Our target is a DUF1488 domain-containing protein, or possibly one domain of it, and our binder is a nanobody. The site is a patch of beta strands, bordered by a helix and a loop rich in proline and glycine.

Here is the target: MPLTSGRFIGHEQDRGIIQFSMHDGAKEIPCAISTSAMDDLERGPQTRPEHREAQFTRLRDRIETRAASKYSACEFEGTPPGIVLRSIDFRG

And here is the starting nanobody: QLQLQESGPGLVKPSETLSLTCTVSGGSVSDEKYLWGWIRQPPGKGLEWIGHIFATGSTLYNPSLENRVTISVDTSKNQFSLKLSSVTAADTAVYYCARTPFVSPDLDHRGQGTLVTVSS

The two are predicted to dock like this:
């Protein structure tokens, strides 16, 4: 069940996450990735808040590939069920 | 301050459609950072997720209910609604509307709840 790209929603600074969506056909799937996971992927210093959308765009293929793998493995969190990516999801 | 208020009939006959409205104040149903949803708690049981609607109009429903449920949004009234068709006594519950941020179990704003009884 491959997911397809969805929307960039926004940076929620208080929780340190980027919110985005993906699609399973007509279903929109809520997703998030921690900003620390994105910084870890780039192996750089903490990215400024105003640069987070550009950072997501640079990493989008890797982020979405990992979200799709968690979706296929049914690794959901929250209500509604969604996909959360953290640094641990990219180790290994 | 965000407030969510459920409204609708408290009594519904079997086989008919349960219809509830959630009126949002202190926030906007068009806010793309949030999903707007319905949950319920049958007597003596835990909370059951019914479904959510995105600001785009996309919906995500509990698979056990999806053939009977419709959630919709009315941006001009800043409201969203629930319709649950073909109800039985098993649908008797306290129904809550809620705002949920994308993928965050720690931030759950909900209304005070409204009891809907399905009875002849």
């Amino acid at each position: 069940m491959p997911l397809t790209s969805g929307r960039f929603i926004g940076h929620e600074q208080d929780r340190g996450i980027i919110q985005f969506s993906m699609h399973d056909g007509a279903k929109e799937i809520p997703c998030a990735i921690s900003t620390s996971a994105m910084d870890d992927l780039e192996r750089g210093p903490q990215t400024r808040p105003e640069h987070r959308e550009a950072q997501f765009t640079r990493l989008r293929d890797r982020i979405e590939t990992r979200a799709a793998s968690k979706y296929s493995a049914c690794e959901f969190e929250g209500t509604p069920p969604g996909i959360v990516l953290r640094s641990i999801d990219f180790r290994g | 301050q965000l407030q969510l208020q459920e409204s609708g009939p408290g009594l519904v006959k079997p086989s008919e459609t349960l219809s509830l409205t959630c009126t949002v104040s202190g926030g906007s149903v068009s806010d793309e950072k949030y999903l707007w949803g319905w949950i319920r708690q049958p007597p003596g049981k835990g909370l059951e997720w019914i479904g959510h609607i995105f600001a785009t109009g996309s919906t995500l429903y509990n698979p056990s209910l999806e053939n009977r449920v419709t959630i919709s949004v009315d941006t001009s009234k800043n409201q969203f609604s629930l319709k649950l068709s073909s109800v039985t006594a098993a649908d008797t519950a306290v129904y809550y509307c809620a705002r949920t941020p994308f993928v965050s179990p720690d931030l759950d704003h909900r209304g005070q709840g409204t009891l809907v009884t399905v009875s002849s």

All the structures and outcomes we will discuss are computed predictions, not laboratory measurements. Residues are numbered sequentially along each chain, without an antibody numbering scheme.

At the outset, the binder's Phe54, Phe102 and Val103 gather around the target's Pro30, while its Trp49, His52 and Leu60 meet the target loop at Pro80. We compare each variant with the baseline, the best design so far, beginning with this one.

We begin in CDR3 with F102L, where the binder's phenylalanine rests against the target's Ile9, Gln19, Phe20 and Pro30. Predicted binding is essentially unchanged, so the baseline stays. Leucine loses Phe20 but makes backbone hydrogen bonds to the target's Arg15 and Gln19, while the binder's Ser104 loses its bond to Arg15. These gains and losses may cancel.

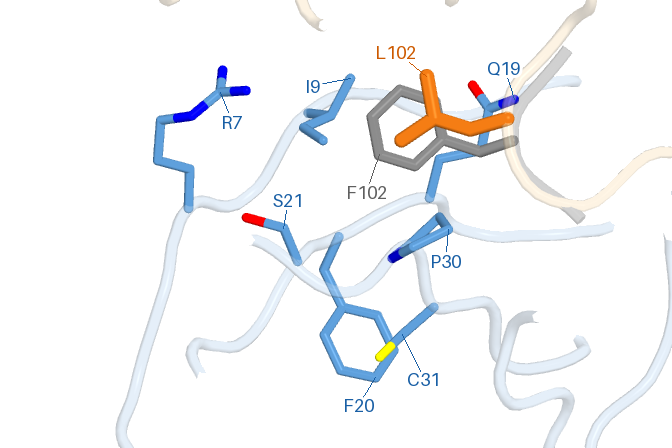
F102L, with the old side chain gray, the new one orange, and target residues including Ile9, Gln19 and Pro30 blue. These views use one predicted model apiece and draw its polar contacts as dashes; the text follows the consensus of the predictions, so the two can differ.

F54M+F102L pairs that leucine with a replacement in CDR2, where Phe54 lies against the target's Glu28 and Pro30. This is a far poorer predicted binder, and it cannot be placed reliably on the target. Since F102L alone is tolerated, suspicion falls on the flexible methionine, which may not reproduce the ring's flat packing surface.

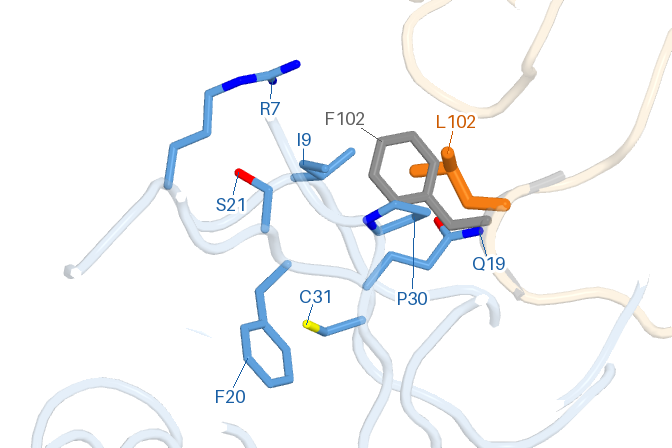
The F102L replacement of this pair, near target Ile9, Phe20 and Pro30.

L107D puts a negative charge on a CDR3 position that has no lasting contact with the target. Predicted binding is sharply reduced, and no dependable pose emerges. The contacts do not explain this; perhaps the leucine supports the shape of CDR3.

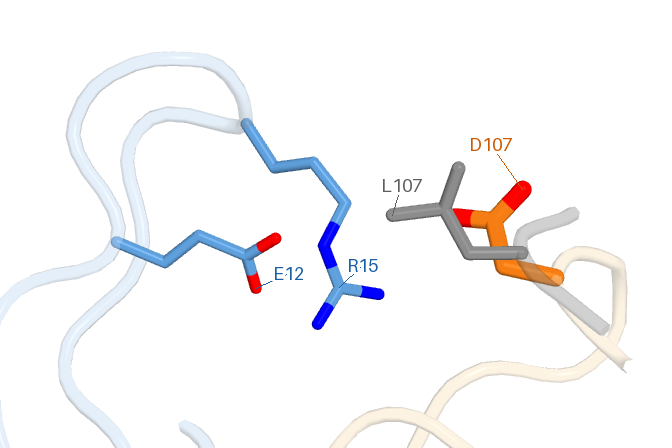
L107D, shown with target Glu12 and Arg15.

V103L lengthens the CDR3 valine that nestles against the target's Pro30, Cys31 and Ala32. It is predicted to weaken binding, and the binder's placement becomes uncertain. Both residues are hydrophobic, so the space probably suits valine's compact, beta-branched shape.

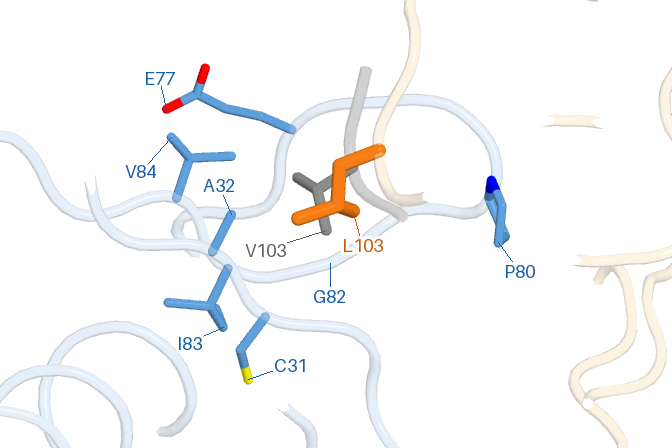
V103L among target Cys31, Ala32, Gly82 and Val84.

With T100S, we take a methyl group from a CDR3 residue that only grazes the target's Thr79 and Pro80. Predicted binding is about the same, and we keep threonine. Serine grazes the same pair, and the binder's Ser104 gains a backbone hydrogen bond with Thr79. The methyl seems to contribute little.

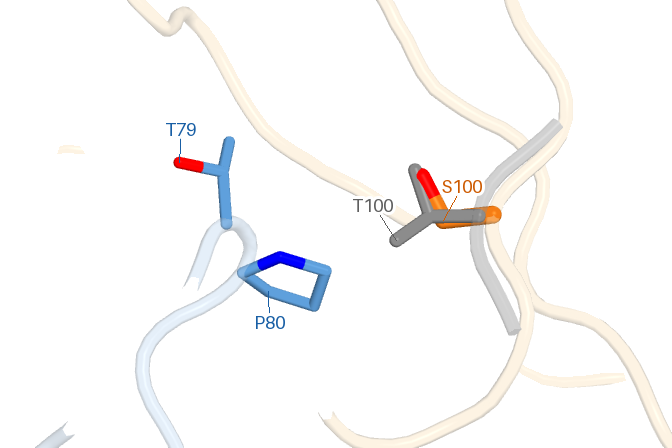
T100S beside target Thr79 and Pro80.

Now consider T56A+L107Y. In CDR2, Thr56 touches the target's Arg7 and hydrogen-bonds to its Glu28, whereas the binder's Leu107 has no steady partner. The pair is predicted to destabilize the complex greatly, leaving no trustworthy pose. The lost hydroxyl, the bulky tyrosine or both could be responsible.

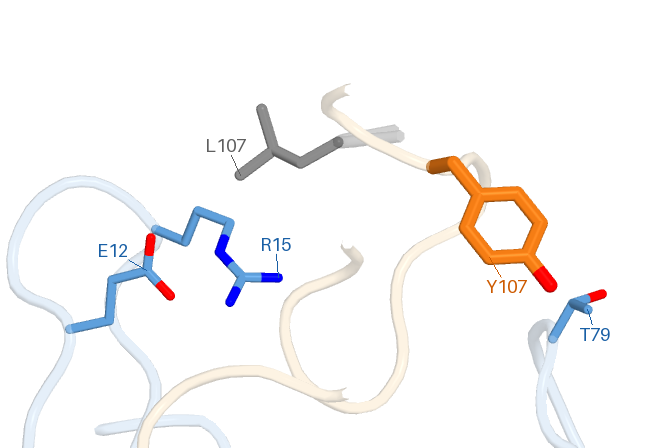
L107Y, overlaid on the baseline's pose, with target Glu12, Arg15 and Thr79.

F54H offers the target's Glu28 and Pro30 a different ring in place of phenylalanine. Predicted binding is greatly reduced, with no clear docking arrangement. Histidine is smaller and more polar, so aromatic character alone appears insufficient.

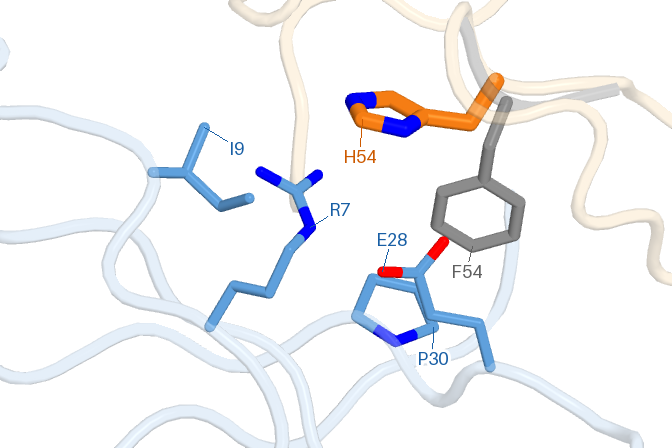
F54H near target Arg7, Glu28 and Pro30.

F54N+S58Y replaces that same phenylalanine along with the CDR2 serine that hydrogen-bonds to the target's Glu28. The result is a much poorer predicted binder whose contacts cannot be assigned. Asparagine may give up hydrophobic packing, and tyrosine may crowd Glu28, but we cannot separate the effects.

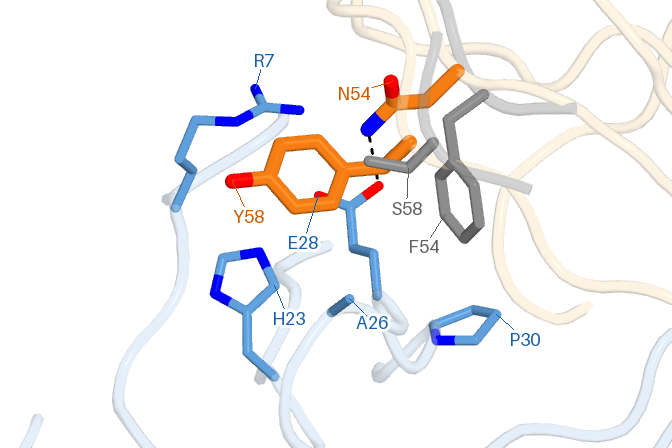
F54N+S58Y with target Ala26, Glu28 and Pro30.

F102M puts a flexible chain where the binder's ring meets the target's Ile9, Gln19, Phe20 and Pro30. This leaves predicted binding roughly unchanged, and Phe102 stays. Methionine retains the packing against Ile9 and Pro30 and makes the same hydrogen-bond trade as leucine. This position apparently accepts several sizeable hydrophobic shapes.

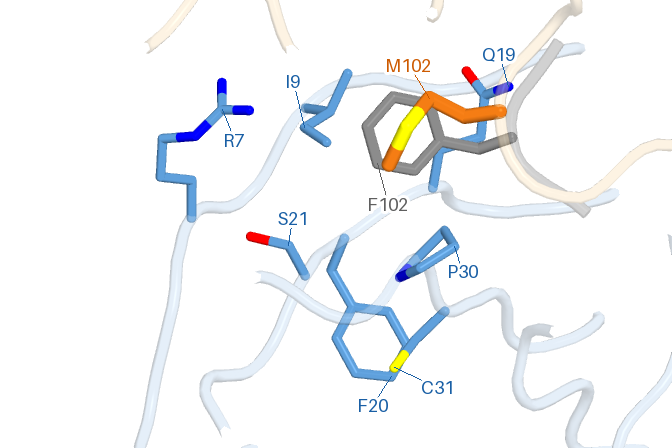
F102M near target Ile9, Gln19 and Pro30.

In F54N+V103N, amides replace two binder side chains that share the target's Pro30, with Phe54 also touching Glu28, and Val103 touching Cys31 and Ala32. Together they are predicted to weaken binding severely, and the pose is unresolved. Polar groups are probably costly to bury here, although neither replacement is tested alone.

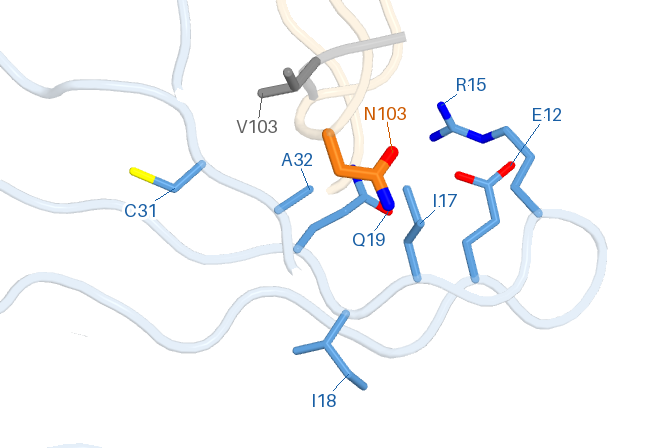
V103N, overlaid on the baseline's pose, with target Gln19, Cys31 and Ala32.

K33I+L107E changes a CDR1 lysine that brushes the target's Gln19, plus the CDR3 leucine that lacks a regular target contact. We get a far poorer predicted binder, with no reliable placement. The resemblance to L107D suggests that negative charge at 107 is unwelcome, but the isoleucine may also contribute.

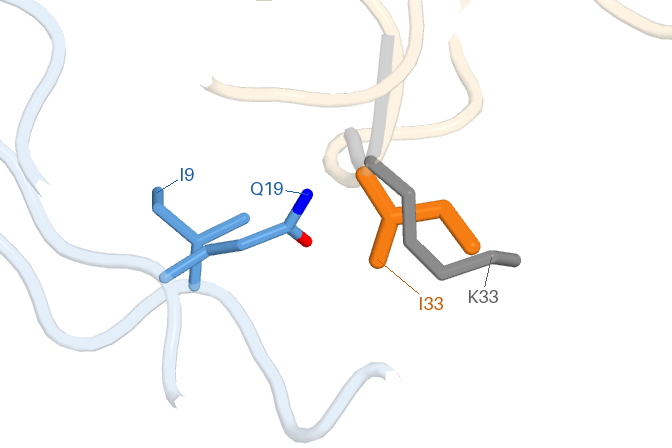
K33I beside target Ile9 and Gln19.

K33R+L60I replaces the same lysine near the target's Gln19, together with the CDR2 leucine resting on the target's Pro80. Predicted binding is greatly improved, and both replacements enter the baseline. Arg33 makes a backbone hydrogen bond to Gln19, and Ile60 touches both Pro30 and Pro80, although the binder's Ser104 loses its bond to the target's Arg15. Bridging the two prolines may tie the interface together, but the credit belongs to the pair of replacements.

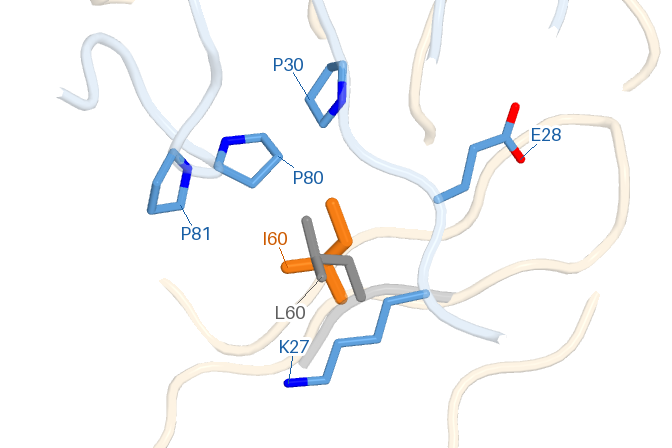
L60I with target Glu28, Pro30, Pro80 and Pro81.

I60V trims one carbon from the isoleucine spanning those two target prolines. It is predicted to destabilize the complex, so Ile60 remains. Valine keeps Pro80 but no longer reaches Pro30, which supports the idea that the bridge matters.

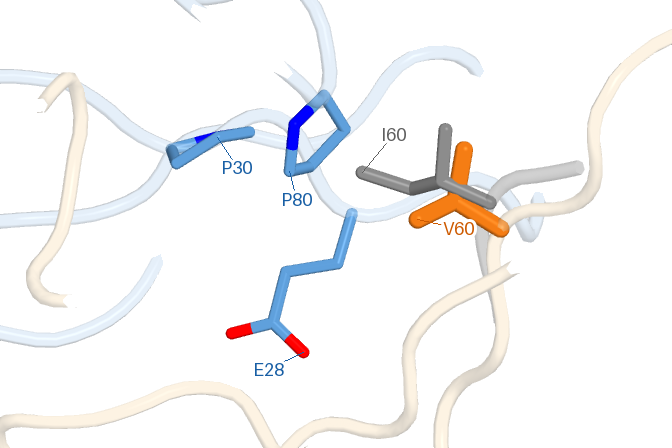
I60V near target Pro30 and Pro80.

F54Y adds a hydroxyl to the binder's ring lying against the target's Glu28 and Pro30. Predicted binding is strongly reduced, and no convincing pose remains. Every variant that replaces Phe54 has fared much worse, suggesting a snug fit with little tolerance for altered shape or polarity.

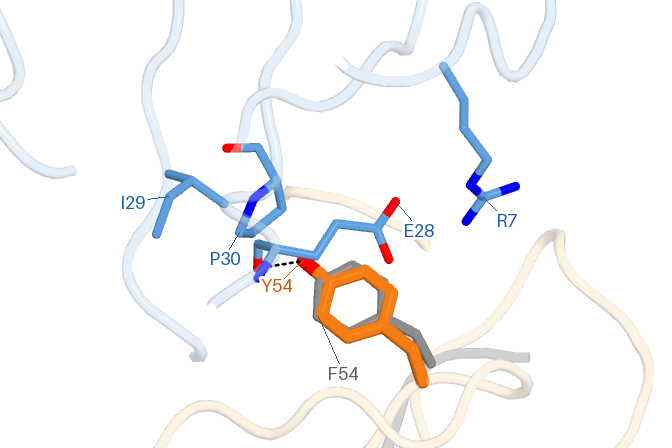
F54Y with target Glu28, Ile29 and Pro30.

P105Y replaces a CDR3 proline that makes no persistent contact with the target. It is predicted to strengthen binding, and Tyr105 joins the baseline. Tyrosine lies against the target's Glu77 and Gly78 and hydrogen-bonds to Glu77. The binder's Val103 also reaches Glu77, while its Thr56 loses contact with the target's Arg7. The likely benefit is a wider interface, from a side chain that can both pack and donate a hydrogen bond.

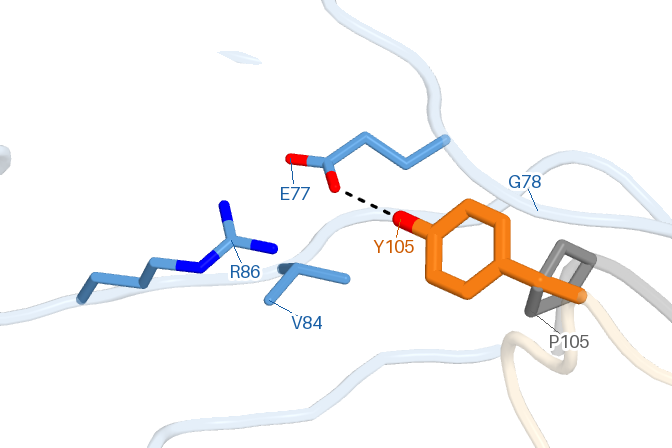
P105Y near target Glu77, Gly78, Val84 and Arg86.

E32P+F102L changes the CDR1 glutamate that forms a salt bridge with the target's Arg7, and revisits the phenylalanine covering its Ile9, Gln19, Phe20 and Pro30. This is a poorer predicted binder. Pro32 only skims Arg7 and Ile9, Leu102 gives up Phe20, and the binder's Arg33 loses its bond to Gln19. F102L was neutral in the starting design, so the missing salt bridge or proline's rigid backbone is the likelier cause.

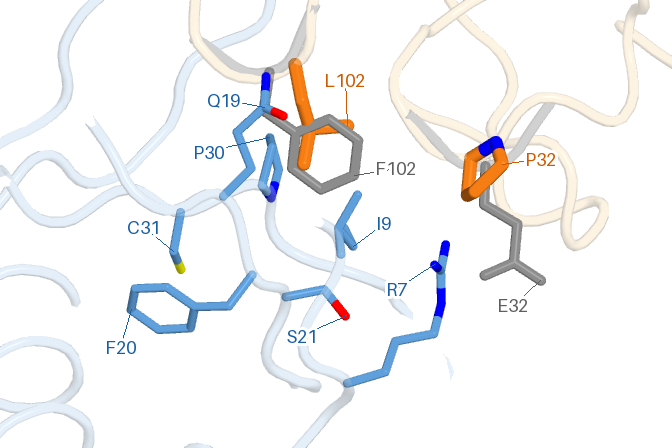
E32P+F102L with target Arg7, Ile9, Gln19 and Pro30.

S104A removes the hydroxyl from a CDR3 serine whose backbone now hydrogen-bonds to the backbone of the target's Thr79. Predicted binding is reduced. That bond survives, but the binder's Arg33 and Phe102 lose their backbone bonds to the target's Gln19 and Arg15, respectively, and Val103 trades the target's Glu77 for Ala32. Serine may therefore help indirectly, by positioning the loop.

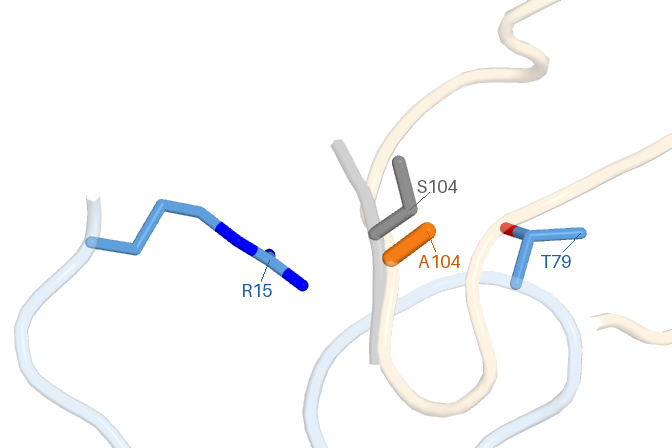
S104A beside target Arg15 and Thr79.

E32P+S104A combines replacements of the binder residues paired with the target's Arg7 and Thr79. The combination is predicted to destabilize the complex. The Thr79 bond again persists, but the salt bridge and the same two backbone bonds disappear, and the binder's Ile60 slips off the target's Pro30. New contacts with the target's Ser21 and Ala32 apparently do not compensate.

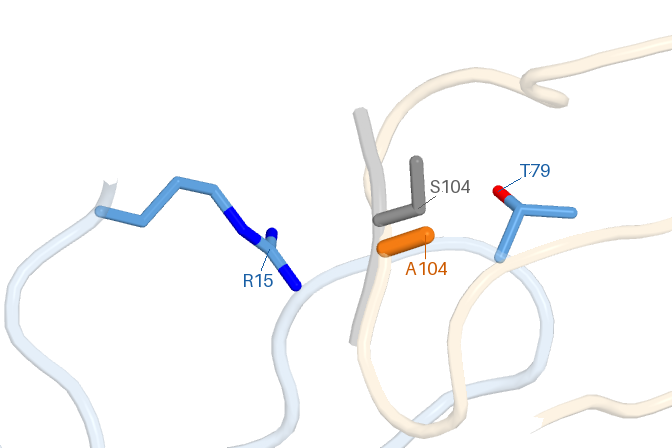
The S104A replacement of this pair, with target Arg15 and Thr79.

The best design overall is K33R+L60I+P105Y. It is a far better predicted binder than the start, although confidence in its modelled interface is only moderate.

Here is its sequence: QLQLQESGPGLVKPSETLSLTCTVSGGSVSDERYLWGWIRQPPGKGLEWIGHIFATGSTIYNPSLENRVTISVDTSKNQFSLKLSSVTAADTAVYYCARTPFVSYDLDHRGQGTLVTVSS

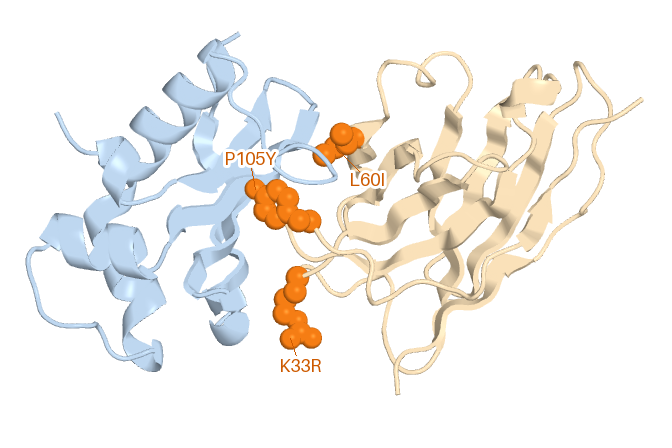
The whole final complex, with the target pale blue, the binder pale orange, and the side chains changed by K33R+L60I+P105Y as orange spheres.

So what does this target want from a binder? The predictions favor a closely fitted hydrophobic center around its Pro30: phenylalanine at binder position 54, compact valine at 103, and an isoleucine at 60 that also reaches Pro80, introduced together with arginine at 33. Position 102 is more forgiving, accepting leucine or methionine in the starting design. Along the target's loop, they favor tyrosine at 105 against Glu77 and Gly78. The binder's Trp49 and His52 also cover that loop, though neither is varied.

Around this center, the predictions favor keeping the binder's Glu32 opposite the target's Arg7, and serine at 104. The small hydroxyl residues at 56 and 58 also look worth keeping beside the target's Glu28, though the evidence at 32, 56 and 58 comes only from paired replacements. They argue against replacing Phe54, enlarging Val103, shortening Ile60 or making Leu107 acidic, even though that leucine has no steady contact with the target.